Q: What is the target, and where does the binder sit?

A: It is G5P, the single-stranded DNA-binding protein of a filamentous bacteriophage. The binder, a nanobody, sits against a patch made mostly of loops and strands.

Q: The target sequence is: MIKVEIKPSQAQFTTRSGVSRQGKPYSLNEQLCYVDLGNEYPVLVKITLDEGQPAYAPGLYTVHLSSFKVGQFGSLMIDRLRLVPAK

The starting nanobody, numbered sequentially rather than by an antibody scheme, is: EVQLLESGGGEVQPGGSLRLSCAASGFTLSSYIMSWYRQAPGKQREWVSTISRGGTTYYAESVKGRFTISRDNAKNTLYLQMSSLRAEDTAVYYCATQKYTESSSYPKGIQYWGQGTLVTVKP

Structure prediction before any mutation:
Amino acid sequence: MIKVEIKPSQAQFTTRSGVSRQGKPYSLNEQLCYVDLGNEYPVLVKITLDEGQPAYAPGLYTVHLSSFKVGQFGSLMIDRLRLVPAK
Amino acid sequence: EVQLLESGGGEVQPGGSLRLSCAASGFTLSSYIMSWYRQAPGKQREWVSTISRGGTTYYAESVKGRFTISRDNAKNTLYLQMSSLRAEDTAVYYCATQKYTESSSYPKGIQYWGQGTLVTVKP
Repeated sequence: MIKVEIKPSQAQFTTRSGVSRQGKPYSLNEQLCYVDLGNEYPVLVKITLDEGQPAYAPGLYTVHLSSFKVGQFGSLMIDRLRLVPAK
Repeated sequence: EVQLLESGGGEVQPGGSLRLSCAASGFTLSSYIMSWYRQAPGKQREWVSTISRGGTTYYAESVKGRFTISRDNAKNTLYLQMSSLRAEDTAVYYCATQKYTESSSYPKGIQYWGQGTLVTVKP
């Protein structure tokens, strides 16, 4: 089970926006977190939030299965980190 | 269904105290992460404090040591005790929760907000 922590200092997302080369506007909301990968220290990771998704409140989370996709040739890959509250 | 109703706002002098309440209905408050947010005029809504399902509390640095989040599960009510209030604490305060579905396809956190209660700290 992959554990993720949102610290109080990470309670807000940052918005990165612009216009693509094709003239389509884009807006990405990004939030920092710490991910426990089983090493001595958790690592700083950037989450791209889905459109309309509020920032995760500070607290402890786990990675939901919808974070993964099957890529070309059957590889298991990360689509986008999606979190659910831990107990 | 899900309803959140804040109360307890008002005018206060600097250094004063207020206690905000958020009455929840349509769900059991202790089964969800509960948060307070605030929005000052002309500013983005900002996170203030969170209490986890297990009762662990988190605070924004700007309010740490001055604000205390708590809940009364028997009354299904969330509280924010505010002390040492400053002019920069003037804002509409909102109670919030995210309801998650345990779906095999996609967990969608839906943010529910109350209507807000105004806190004004006189300059």

What kind of evidence is there?

A: All structures and outcomes are model predictions, so experiments might show different effects on binding.

Q: What happens when the binder's Gln98, in CDR3, changes to Phe?

A: The design scores below the parent sequence, meaning the best so far, and is dropped. Gln98 rests against target Pro54 and hydrogen-bonds to the Ala55 backbone. Phe's side chain cannot form that bond, a plausible cost, though the model cannot place it reliably.

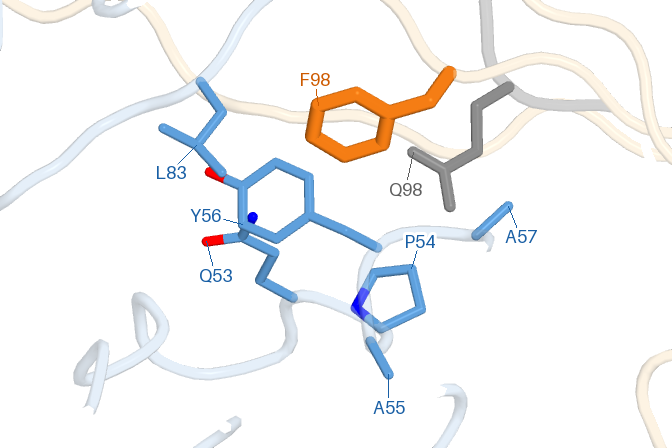
Gln98 to Phe near target Pro54 and Ala55, with the old side chain gray, the new one orange and target residues blue. Throughout, dashed lines are the polar contacts of just the one model drawn; the text goes by what most predictions agree on, which may be fewer bonds.

Q: And Pro107 to Val, also in CDR3?

A: This scores above the parent sequence and is kept. Pro contacts target His64 and Val84; Val retains both and adds Arg82, which binder Tyr106 stops touching. A small, branched, nonpolar side chain may fit this surface better.

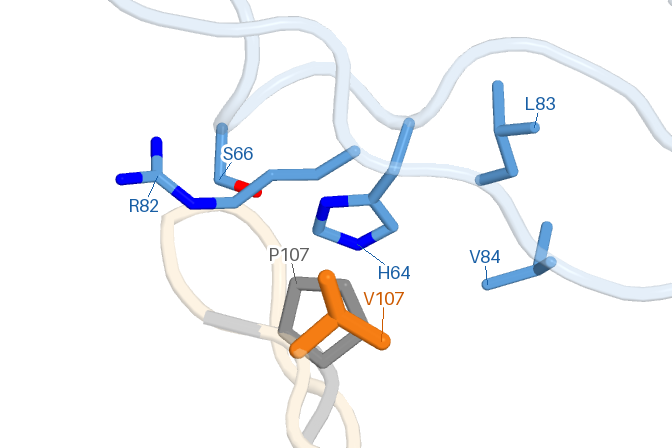
Pro107 to Val beside target His64, Arg82 and Val84.

Q: What about Ile33 to Phe in CDR1, together with Gln98 to Trp?

A: By the model, this design is far less likely to bind, so neither change stays. Ile33 lies against target Pro85 and Gln98 bonds to the Ala55 backbone, whereas neither replacement has a dependable position. The rings may be too bulky, but their effects cannot be separated.

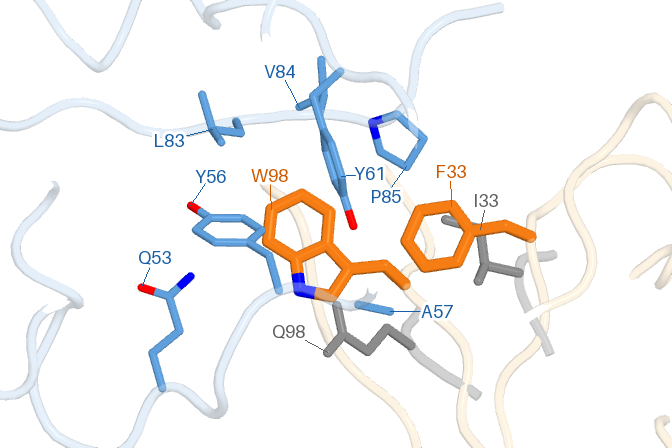
Ile33 to Phe and Gln98 to Trp near target Tyr56, Ala57 and Pro85.

Q: How does Tyr100 to Phe, in CDR3, fare?

A: It scores above the parent sequence and is carried forward with Val107. Tyr touches target Pro85, while Phe touches both Pro85 and Tyr56. Removing the hydroxyl probably helps the ring settle among these largely nonpolar neighbours.

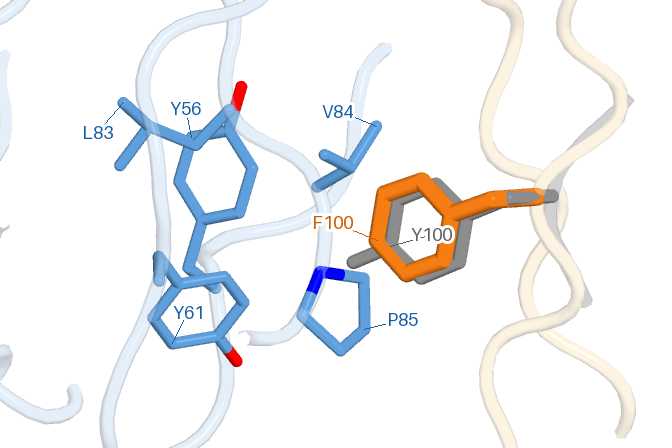
Tyr100 to Phe with target Tyr56 and Pro85.

Q: What does Arg53 to Val do in CDR2?

A: The design scores about level, and Arg stays. Its hydrogen bonds to the backbone of target Ala86 and Lys87 disappear, and Val makes no lasting contact. New bonds from binder Gln98, Glu102 and Lys108 to the target may compensate.

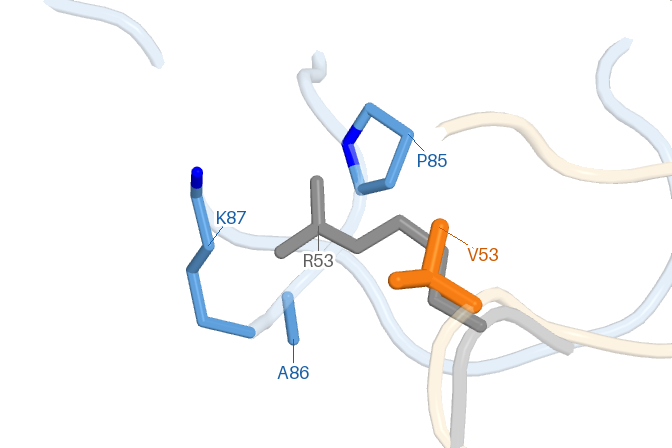
Arg53 to Val near target Pro85, Ala86 and Lys87.

Q: Suppose the change is Val107 to Tyr?

A: That scores far below the parent sequence and is discarded. Tyr keeps Val's contacts with target His64, Arg82 and Val84, and also touches Leu83 and bonds to its backbone. Binder Lys108 gains contacts, while the Ser103 backbone loses its bond to target His64. The contacts do not readily explain so large a fall, though the big ring may displace the loop.

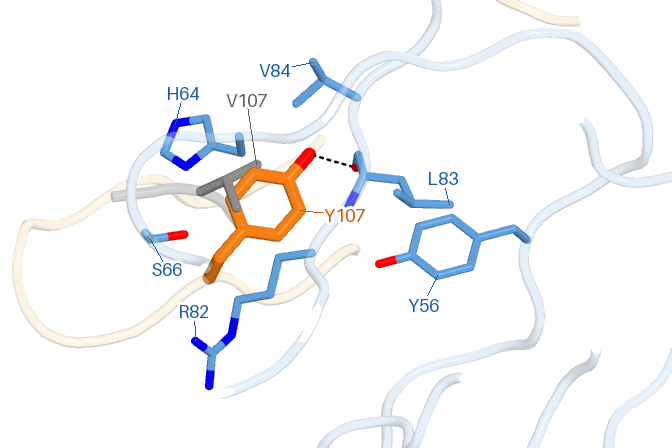
Val107 to Tyr among target His64, Arg82, Leu83 and Val84.

Q: And Ser35 to Val, in CDR1?

A: The model rates it less likely to bind, so Ser remains. Either residue only grazes target Ala57, and binder Gln98 gains a bond to that residue's backbone. These contacts leave the decline unexplained.

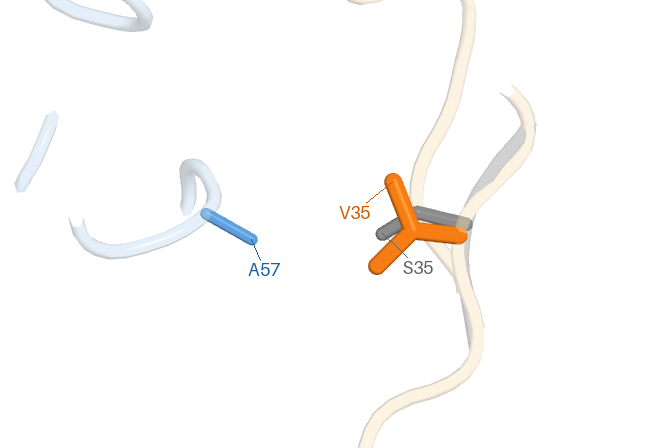
Ser35 to Val beside target Ala57.

Q: What comes of Gln98 to Tyr?

A: It scores below the parent sequence, which keeps Gln. Tyr lies against target Pro54 and bonds to its backbone instead of Ala55's. Binder Glu102 gains a bond to target His64, but binder Val107 loses target Val84. Each design with an aromatic residue at 98 falls behind, suggesting that a slender amide suits this stretch of backbone better.

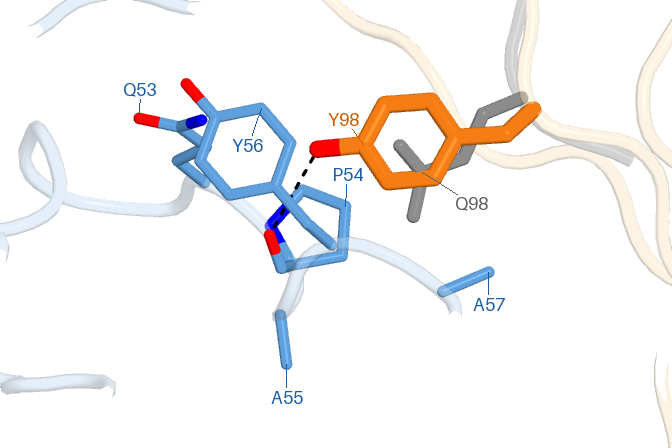
Gln98 to Tyr near target Pro54 and Ala55.

Q: How about pairing Arg53 to Gln with Val107 to Gln?

A: The pair scores about the same as the parent sequence and is not adopted. At binder position 53, backbone bonds to target Ala86 and Lys87 give way to faint contact with Pro85 and Ala86. Gln107 keeps target His64 but trades Arg82 and Val84 for a bond to the Leu83 backbone. With binder Glu102 also bonding to His64, gains and losses may cancel.

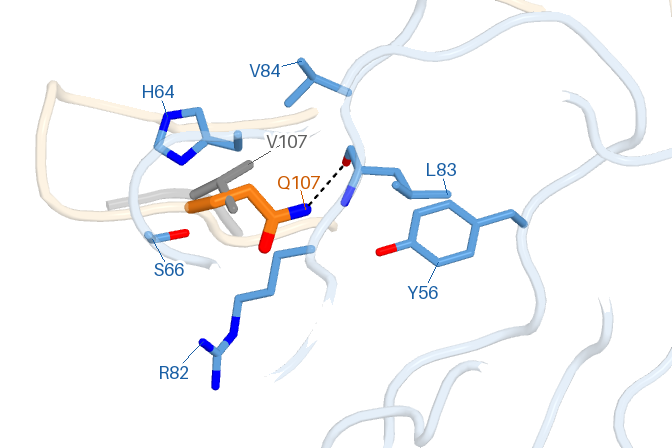
Val107 to Gln with target His64, Arg82, Leu83 and Val84.

Q: What about Val107 to His with Gly109 to Trp, both in CDR3?

A: This design scores slightly above the parent sequence and replaces it. His107 holds target His64 and Arg82, loses Val84 and bonds to the Leu83 backbone. Where Gly109 only brushes target Pro54, Trp spreads over Gln53, Pro54, Tyr56, Tyr61, Val84 and Pro85, and also bonds to the Leu83 backbone. Binder Phe100 shifts from target Tyr56 to Val84, and binder Gln98 and Glu102 gain bonds. Covering more surface may help, but this comparison cannot credit either change alone.

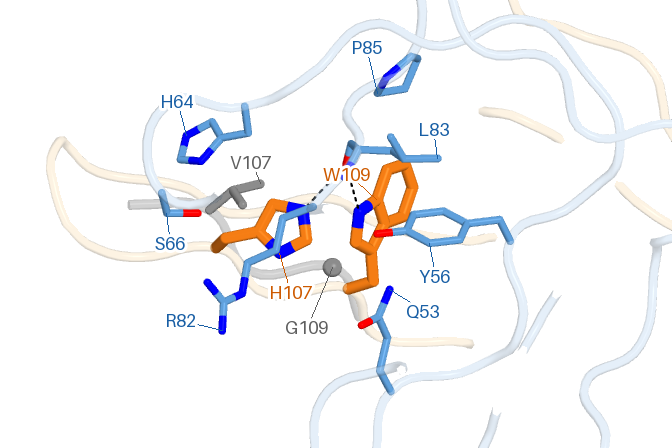
Val107 to His and Gly109 to Trp among target Tyr56, His64, Leu83 and Pro85.

Q: From there, what does His107 to Gln do?

A: Binding becomes less likely, by the model, and the change is dropped. Gln bonds to target Ser66 but gives up His64, Arg82 and the Leu83 backbone, while binder Trp109 loses target Tyr61 and Val84. The new polar contact apparently does not repay the lost packing.

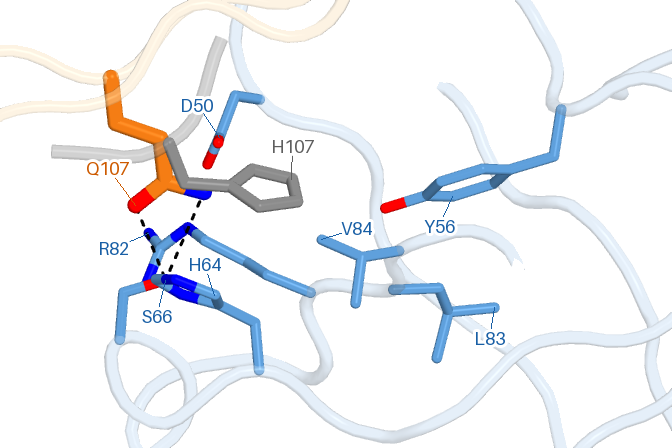
His107 to Gln near target His64, Ser66, Arg82 and Leu83.

Q: And His107 to Val?

A: It scores above the parent sequence and is kept. Val contacts target His64 and Val84, giving up Arg82 and the Leu83 bond, while binder Trp109 loses target Val84. Compact nonpolar fit seems to matter more here than a hydrogen bond. This design differs from the earlier parent sequence with Phe100 and Val107 only by Gly109 to Trp, which isolates that change as a predicted gain.

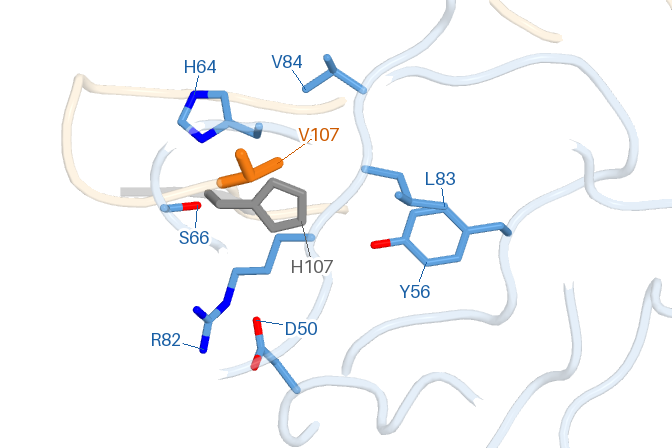
His107 to Val beside target His64, Leu83 and Val84.

Q: What follows from Ser105 to Asp plus Trp109 to Leu, in CDR3?

A: The design scores roughly even, so the parent sequence stands. Ser105 skims target Ser66, and Asp only skims that residue and His64. Leu109 retains target Gln53, Pro54 and Tyr56 but loses Tyr61, Pro85 and the Leu83 bond. Added contacts from binder Arg53 and Gln98 may offset this.

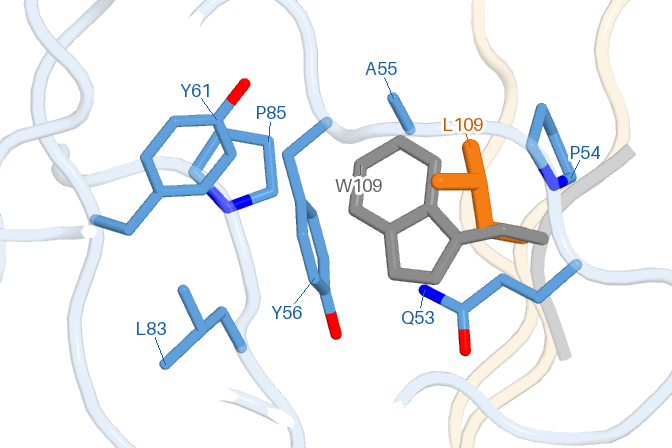
Trp109 to Leu with target Gln53, Pro54, Tyr56 and Tyr61.

Q: How does Ile33 to Ser fare?

A: By the model, it is about as likely to bind, and Ile stays. Ile touches target Tyr61 and Pro85, whereas Ser has no stable partner, and binder Val107 moves from target His64 and Val84 to Arg82. The contacts do not show why these losses cost so little.

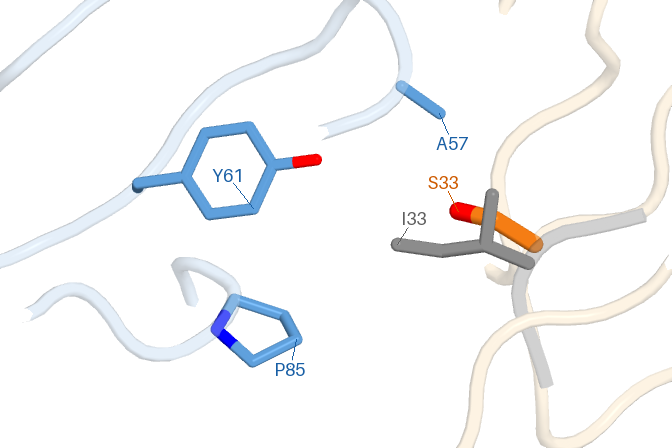
Ile33 to Ser near target Tyr61 and Pro85.

Q: What about Trp109 to Val?

A: It scores on a par with the parent sequence, which retains Trp. Of Trp's partners, Val keeps only target Gln53 and Pro54, while binder Gln98 and Phe100 pick up target Tyr56. Trp, Leu and Val all reach Gln53 and Pro54, so covering that pair may be what counts.

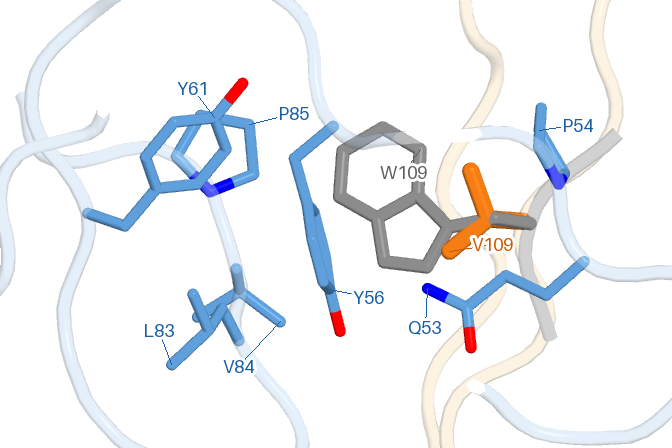
Trp109 to Val beside target Gln53, Pro54 and Tyr56.

Q: And Ser104 to Met, in CDR3?

A: The design scores about the same and is not kept. Both residues make only glancing contact with target His64, Leu65 and Ser66, which may explain the indifference. A new bond from the binder's Arg45 backbone to target Gln12 brings no evident benefit.

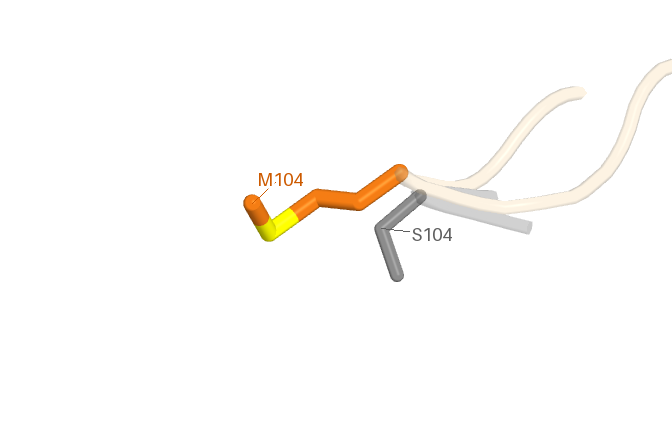
Ser104 to Met, with no target residue close enough to be drawn.

Q: Which design is best overall?

A: The one carrying Tyr100 to Phe, Pro107 to Val and Gly109 to Trp. It scores far above the start, and its interface is predicted with confidence.

Its sequence is: EVQLLESGGGEVQPGGSLRLSCAASGFTLSSYIMSWYRQAPGKQREWVSTISRGGTTYYAESVKGRFTISRDNAKNTLYLQMSSLRAEDTAVYYCATQKFTESSSYVKWIQYWGQGTLVTVKP

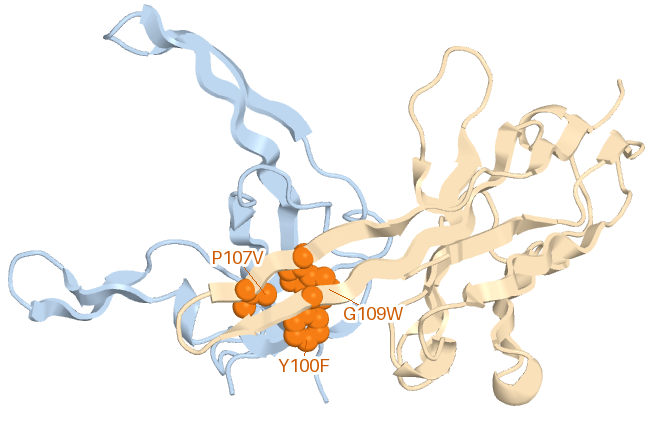
The final complex, with the target pale blue, the binder pale orange and side chains that differ from the start as orange spheres.

Q: What does this target want from a binder?

A: The predictions favor a CDR3 that combines nonpolar packing with bonds to the target backbone. That means Gln98 bonding to target Ala55 and Ala57, Phe100 against target Val84 and Pro85, and a compact Val107 against target His64 and Val84. At 109 they favor a nonpolar side chain over target Gln53 and Pro54, with Val doing about as well as Trp.

Binder Trp47 and Tyr58 cover target Pro8 and Pro58, binder Glu102 and Ser103 bond to target His64, and binder Gln111 meets target Pro54, though no change tests these. Binder positions 33, 53, 104 and 105 tolerate some substitution without gain. The predictions argue against aromatic residues at 98, Tyr at 107, Gln at 107 alongside Trp109, and Val at 35, even where such changes add contacts.